# Fitting a nanobody to a DUF6471 protein

The surface this nanobody covers is a loop and the helices around it, mixing small hydrophobic side chains with polar and charged ones. It belongs to our target, a DUF6471 domain-containing protein from Sphingomonadaceae.

Target sequence: MADTEWEAKVKGLLKAELKRRNVSYAQLVEKLAAVGVVDSEPNIRNKLSRGKFTAVFLIQCLEAIGASSLRLSDG

Starting nanobody: EVQLVESGGGLVQPGGSLTLSCAASGFTFSDNIMAWYRQAPGKKRELVAFIDAGGKIYYMDSVKGRFTISRDNAKNSVYLQMNSLRAEDTAVYYCAAAEDDDFEPSWGQGTLVTVSS

Folding the sequences together gives this model.
């Protein structure tokens, strides 16, 4: 688990954006589908538990929830 | 090599029905989300329906109640039953497969559905 701190940071950023907008994982599936991206609630739960998802997935999630920016801050 | 082969397209009158099939090979079918997309002339490709590995299903609003997606893991196949077809459903329909870490789905070659009187 050489990259555990980086994984924790990336999942924390995405989780924070979802929480700020009160978006559940079930709602995220529907929001992703609305922008043409398929995923499932178990897959999303796994990705956000592990922090092992692509930058593409991150951007897809941010667009789906209406985020125009991602603020990087010291963890 | 991943292969997805769509079939079942054709010319149908408004109000008619068609069943699309997609035969898949080259990956663990039962672990994948399977989806149908469509692309009408001059339009962007849009998601129509998907079915995940656990059998949970999504439909775009305009096809709910008319289209049914299903999968048969024993035959490595996904289906789209299309009822009450309308002219606006005219498009090339594409089968797609997605893994949990893959945001570029694998695509088939497409099958044309034309709804016209």
């Amino acid at each position: 688990m050489a990259d555990t701190e980086w994984e924790a940071k990336v999942k924390g950023l995405l989780k924070a954006e979802l929480k700020r907008r009160n978006v559940s994982y079930a709602q995220l599936v529907e929001k992703l589908a609305a922008v043409g991206v398929v995923d499932s609630e178990p897959n999303i739960r796994n990705k956000l538990s592990r922090g092992k998802f692509t930058a593409v997935f991150l951007i897809q999630c941010l667009e789906a929830i209406g985020a125009s920016s991602l603020r990087l801050s010291d963890g | 090599e991943v292969q997805l082969v769509e079939s079942g397209g054709g010319l149908v009158q408004p109000g008619g029905s068609l069943t699309l099939s997609c035969a898949a090979s080259g990956f663990t079918f039962s672990d994948n989300i399977m989806a149908w997309y469509r692309q009408a002339p001059g339009k962007k490709r849009e998601l129509v329906a998907f079915i995940d590995a656990g059998g949970k299903i999504y439909y775009m609003d305009s096809v709910k109640g008319r289209f049914t997606i299903s999968r048969d893991n024993a035959k490595n196949s996904v289906y789209l039953q299309m009822n009450s077809l309308r002219a606006e459903d005219t498009a090339v329909y594409y089968c797609a497969a997605a893994e949990d870490d893959d945001f570029e789905p694998s695509w088939g070659q497409g099958t044309l559905v034309t709804v016209s009187s």

Every structure and outcome in this ranked series of variants is a computed prediction, untested by experiment. Numbering is sequential along each chain, rather than by an antibody scheme.

At the start, binder residues I33, L47 and F50 gather around V38 in the target loop, and binder Y37 hydrogen-bonds to the backbone of target G36. The binder's CDR3 loop reaches target N43, K47, T54 and V56. Each design edits the parent sequence, meaning the best nanobody so far, and is compared with it. Only an improvement is carried forward.

## The target loop and its flanking helices

What verdict would you give D52T? Unfavourable; predicted binding goes down. The CDR2 aspartate rests against target S40, while the threonine variant has no reliable pose. A branched, neutral side chain may suit this serine less well than a carboxylate does.

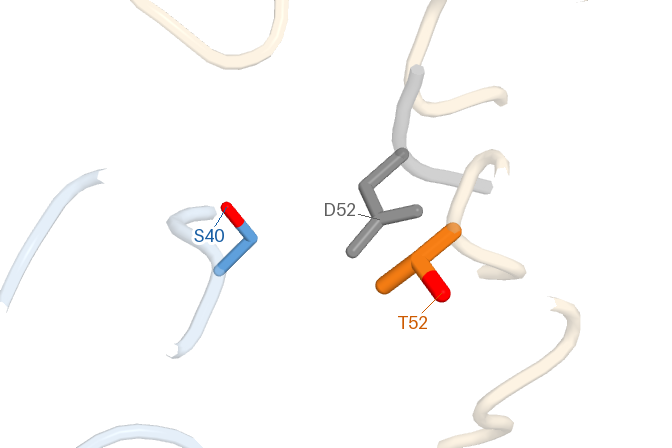
D52T beside target S40, with the old side chain gray, the new one orange and target residues blue. Each close-up shows one of several predicted models, with close polar atoms joined by dashes; the description keeps to bonds found in a majority of the models.

Is the D100L design a poorer binder than the parent sequence? No, it is predicted to be about equivalent, so D100 stays. Leucine keeps this CDR3 position against target N43 but loses a backbone hydrogen bond to target K47. The aspartate's charge appears dispensable.

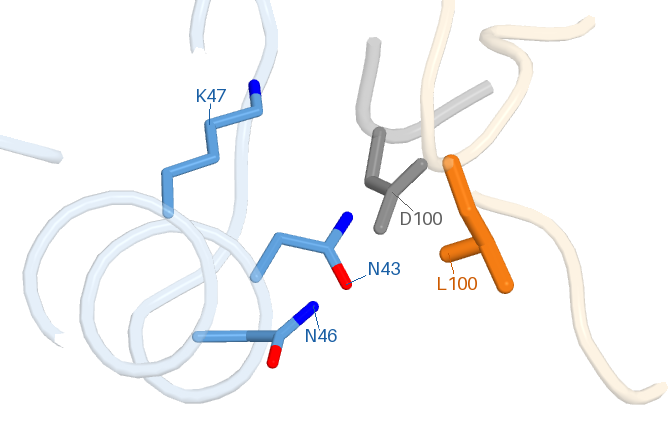
D100L with target N43, N46 and K47.

Does I33V represent an improvement in binding? No, a predicted regression. In CDR1, I33 lies against target V38 and D39. Valine is one carbon shorter and may fail to fill that space, though its placement is uncertain.

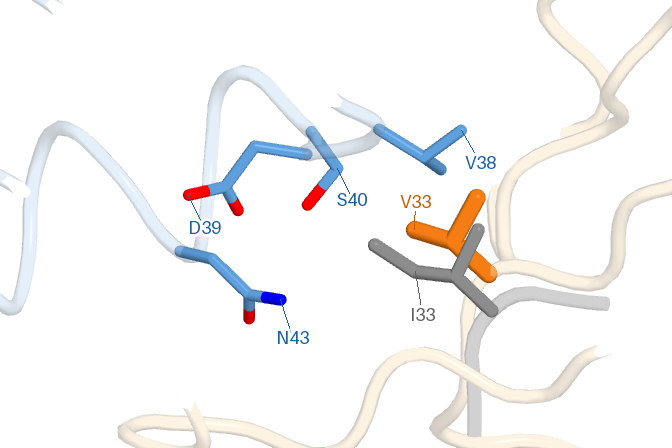
I33V with target V38, D39, S40 and N43.

Will the target be bound less tightly after Y58N? Yes, less tightly, as modelled. The CDR2 tyrosine covers target A33, and with asparagine no dependable complex emerges. A small amide is probably a poor substitute for a ring over this nonpolar patch.

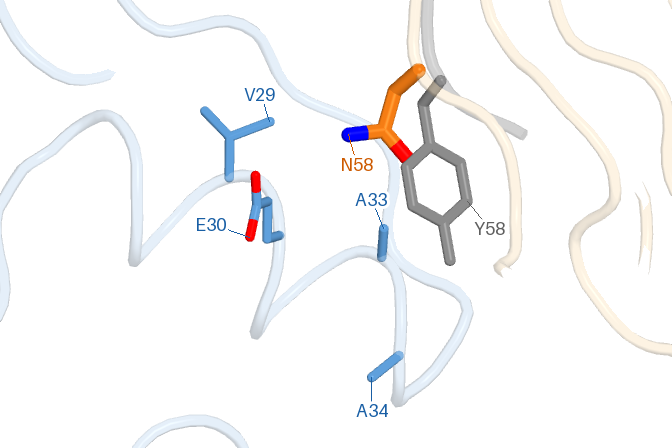
Y58N with target V29, E30, A33 and A34.

Would you estimate that I33T strengthens, weakens or preserves binding? It weakens it, by the computed estimate, and leaves the pose unresolved. Threonine keeps isoleucine's branching but is smaller and more polar, which likely makes it a worse partner for target V38.

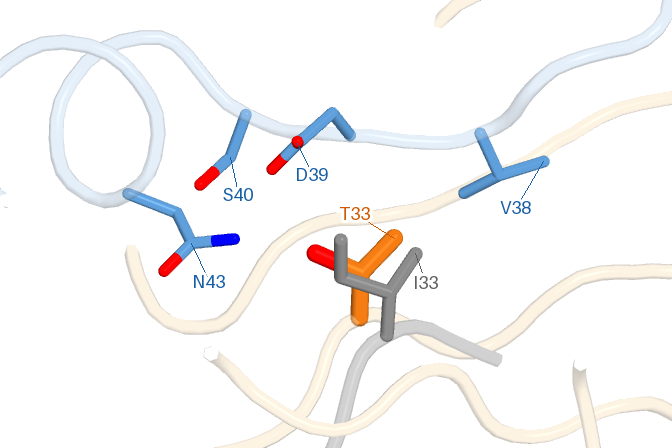
I33T with target V38, D39, S40 and N43.

Is it true that I33L would impair recognition of the target? True, recognition is predicted to suffer. Leucine matches isoleucine in size and hydrophobicity, yet gives no convincing pose. Taken with valine and threonine, this suggests that target V38 and D39 favor isoleucine's particular shape.

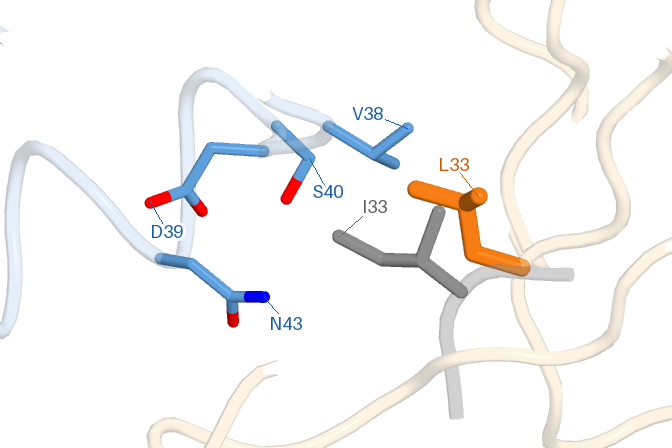
I33L with target V38, D39, S40 and N43.

How would you judge F50M? Unfavourably; computed binding falls. The CDR2 phenylalanine presses on target V38, whereas the methionine design cannot be placed with confidence. A flexible chain may not reproduce the ring's broad, firm surface.

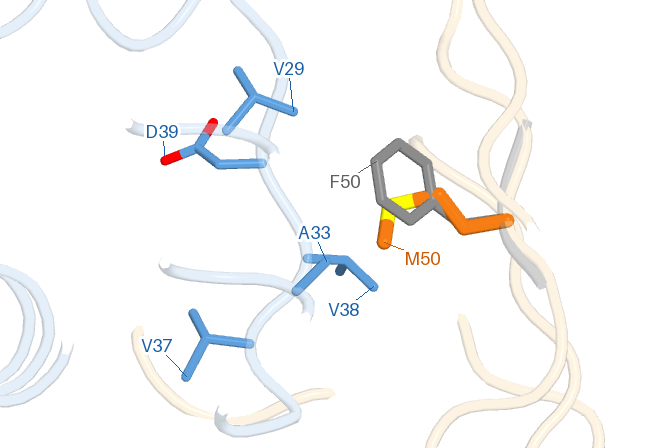
F50M laid onto the earlier design's pose, with target V29, A33, V37, V38 and D39.

Does A35L make a poorer binder than the parent sequence? Yes, a poorer one in the prediction, with no settled pose. This CDR1 alanine only grazes target V38, and there may be too little room around it for leucine.

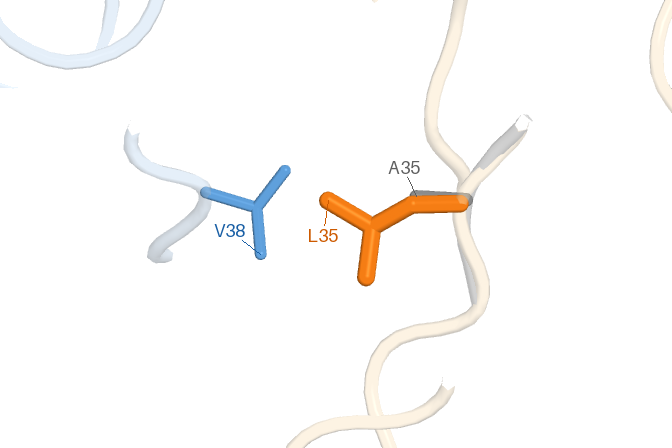
A35L laid onto the earlier design's pose, beside target V38.

## CDR3 and CDR2

Is F103D an improvement in binding? Yes, a predicted improvement, and it joins the parent sequence. The CDR3 phenylalanine lies on target T54 and V56, while the aspartate makes no lasting target contact in this design. The contacts do not explain the gain.

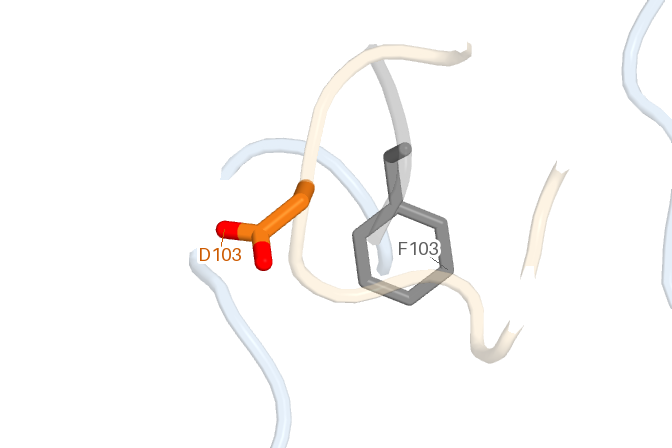
F103D with the old binder laid onto the new pose and no target residue close enough to draw.

Will the target be held less tightly after F50N? Yes, far less tightly, according to the prediction. The ring against target V38 gives way to a short amide, and no trustworthy pose remains. Loss of hydrophobic cover is the likely cost.

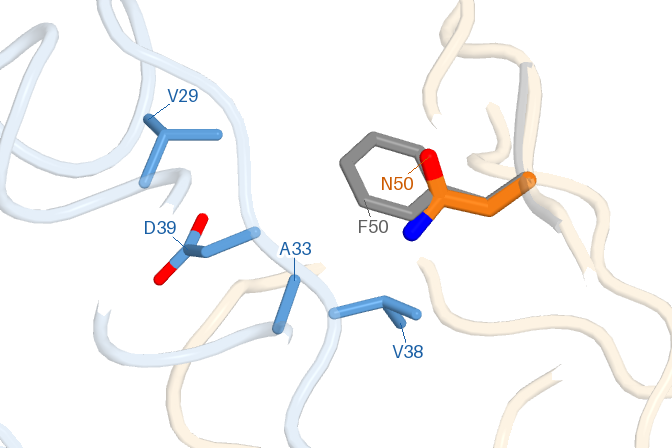
F50N laid onto the earlier design's pose, with target V29, A33, V38 and D39.

What is your best estimate for D101M: stronger, weaker or unchanged binding? Much weaker, as computed, with an uncertain pose. This CDR3 aspartate has no consistent target partner, so contacts offer no explanation. It might support the loop's shape or its overall charge.

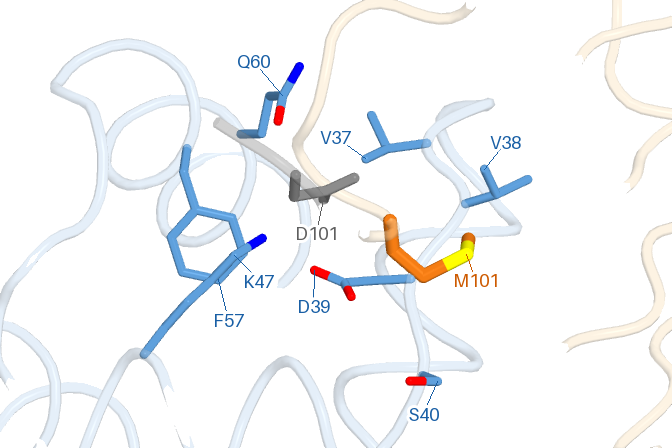
D101M laid onto the earlier design's pose, with target residues including V38, D39, K47 and Q60.

D102F would impair recognition: true or false? True, modelled recognition is impaired. The CDR3 aspartate makes no stable target contact, and phenylalanine merely brushes target K47. Trading a charge for a largely unburied ring may bring little in return.

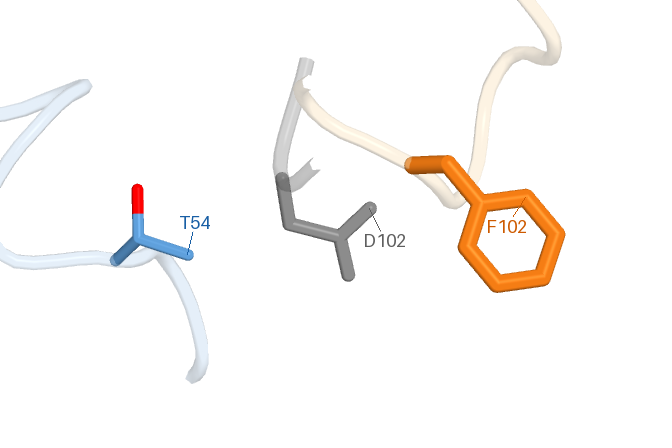
D102F with target T54.

What is your verdict on D52N? Strongly unfavourable; predicted binding drops sharply. Asparagine is close in shape to the aspartate that meets target S40, yet yields no reliable complex. Since threonine also fares worse, the negative charge probably matters.

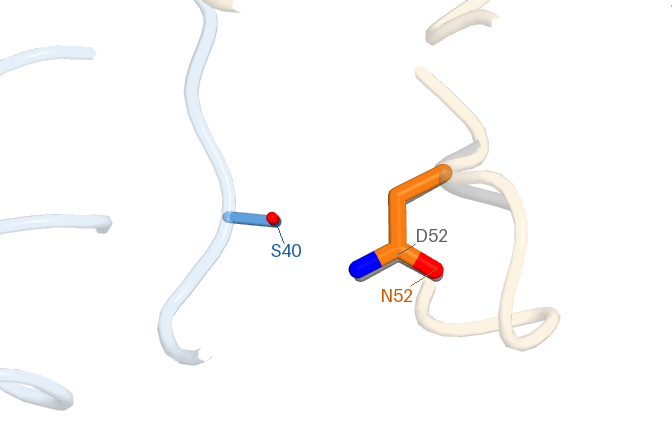
D52N laid onto the earlier design's pose, beside target S40.

With F103D now in the parent sequence, is the F50M design a poorer binder? Yes, it is predicted to be far poorer, and again its pose is unclear. Neither methionine nor asparagine stands in for the ring on target V38, suggesting that shape counts alongside hydrophobicity.

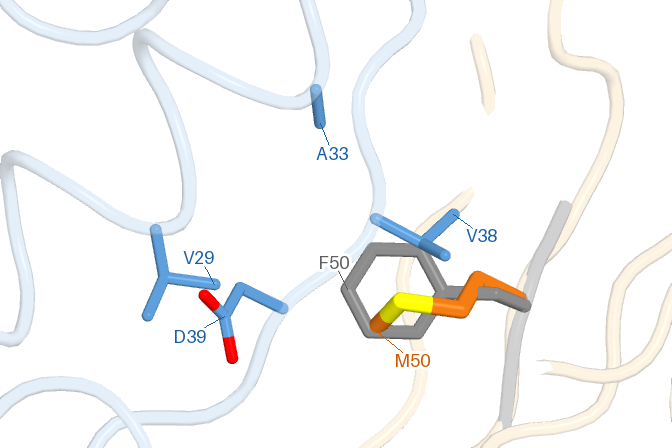
F50M laid onto the earlier design's pose, with target V29, A33, V38 and D39.

Does D100P represent an improvement in binding? Yes, a computed improvement, and it is carried forward. In the current parent sequence, D100 only skims target N43 and K47. Proline settles against N43 and makes a backbone hydrogen bond to K47. As leucine makes little difference here in the earlier background, the benefit may come from proline restricting the backbone to a useful shape.

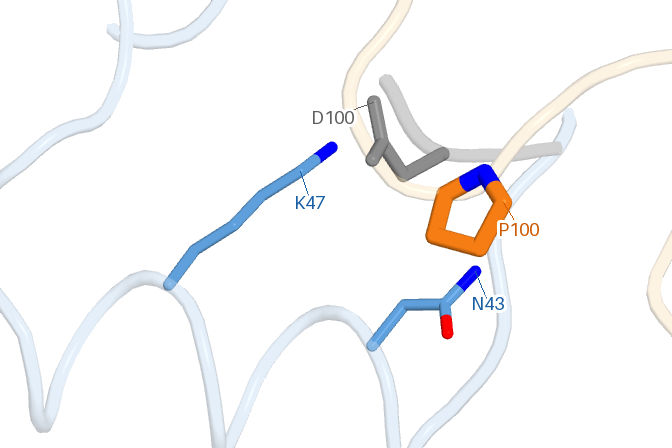
D100P with target N43 and K47.

## Around target V38 and the ends of CDR3

Will the target be bound less tightly after A98K? No, it is expected to be bound more tightly, and the edit enters the parent sequence. The CDR3 alanine hardly reaches target V38, whereas lysine lies against it and hydrogen-bonds to its backbone. Binder D103 also gains a backbone hydrogen bond to target Q60. A long hydrocarbon stem ending in an amine plausibly suits a loop offering both a valine and an accessible carbonyl.

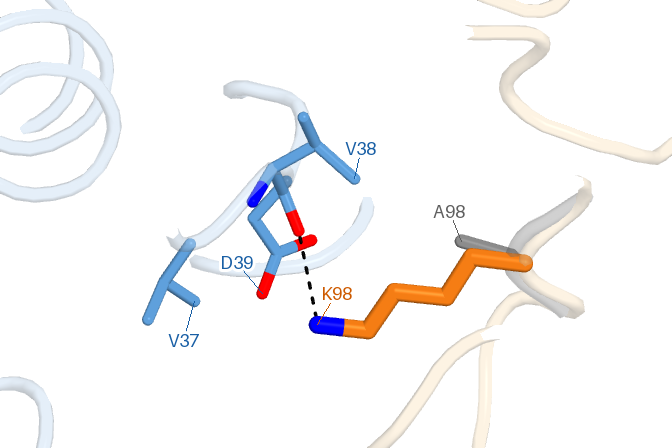
A98K with target V37, V38 and D39.

Would you expect P105L to strengthen, weaken or preserve binding? It weakens it, by the modelled estimate. The CDR3 proline has no persistent target contact, and leucine just grazes target V38, but contacts shift elsewhere. Binder F50 and M60 lose target A33, and binder Y58 moves from target V29 to A33. Binder K98 gains a salt bridge to target D39 while approaching the like charge of target K47. Proline may therefore help set how the whole nanobody sits.

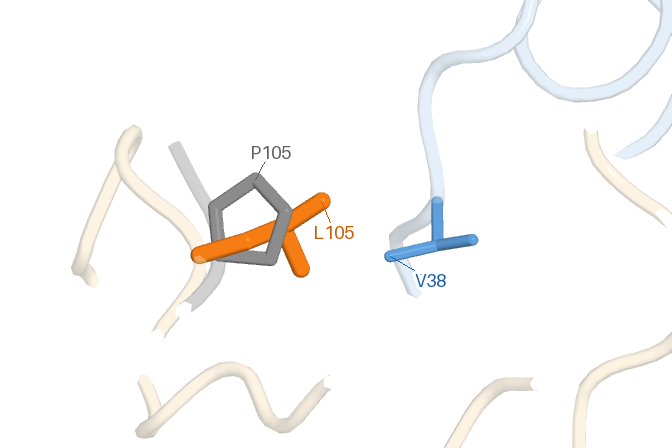
P105L with target V38.

Would it be true to say that A35H impairs recognition? True, and severely so in the prediction, with no credible pose. Like leucine, histidine is much bulkier than the alanine that lightly meets target V38, so crowding could explain both results.

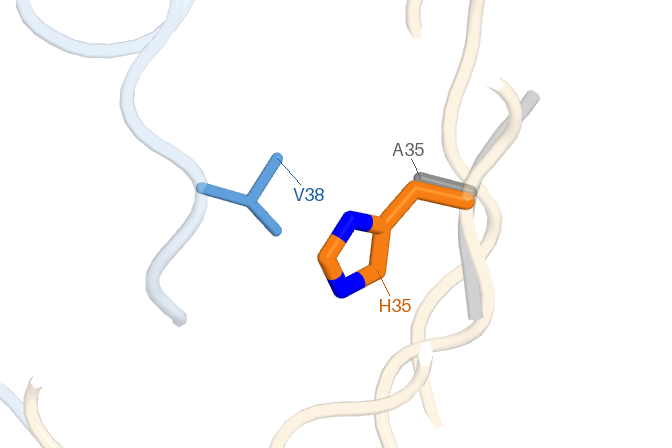
A35H laid onto the earlier design's pose, beside target V38.

What verdict does E104D deserve? Unfavourable; expected binding goes down. The CDR3 glutamate has no regular target partner, and aspartate makes only glancing contact with target Q60. Binder Y37 gains packing against target G36, but binder F50 loses target V29 and A33, and binder M60 also loses A33. With charge unchanged, the cost may lie in this reduced cover of the helix.

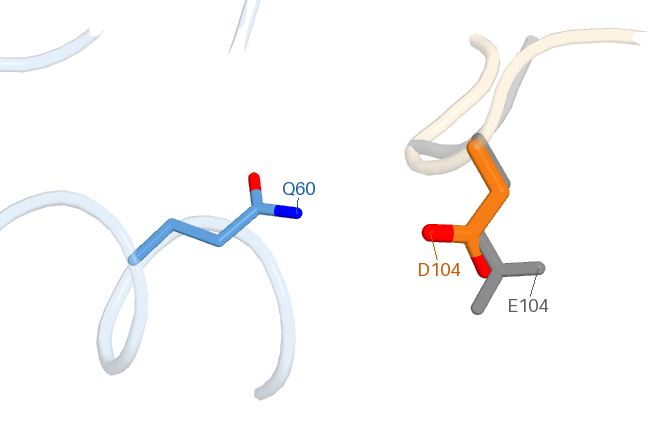
E104D with target Q60.

## The whole interface

The best design combines F103D, D100P and A98K. It ranks far above the start in predicted binding, and its interface is modelled with moderate confidence.

Its sequence is: EVQLVESGGGLVQPGGSLTLSCAASGFTFSDNIMAWYRQAPGKKRELVAFIDAGGKIYYMDSVKGRFTISRDNAKNSVYLQMNSLRAEDTAVYYCAAKEPDDDEPSWGQGTLVTVSS

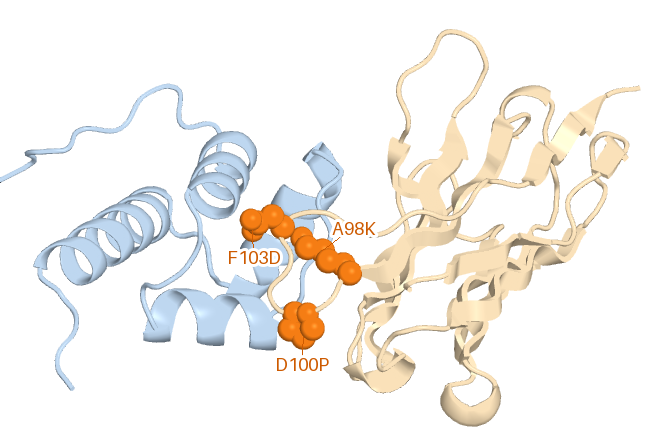
The final complex, with the target pale blue, the binder pale orange and side chains that differ from the start as orange spheres.

What does this target want from a binder? The predictions favor a closely fitted hydrophobic surface over target V29, A33 and V38. The binder supplies it with isoleucine at 33 and aromatic rings at 50 and 58, alongside L47 and M60, which are never varied here. Around this core, they favor aspartate at binder 52 against target S40 and lysine at binder 98 reaching the backbone of target V38. The unedited binder Y37 bonds to the backbone of target G36.

Elsewhere in CDR3, they favor prolines at 100 and 105, aspartates at 101 to 103 and glutamate at 104, even where direct contacts are scarce. In the final complex, binder D103 does engage the target, lying against T54 and V56 and hydrogen-bonding to T54 and, through its backbone, to Q60.

The predictions argue against bulk at binder 35, smaller or non-aromatic replacements for the rings at 50 and 58, and removing the charge at 52, 101 or 102. They also counsel care with conservative edits, since even I33L and E104D lower predicted binding.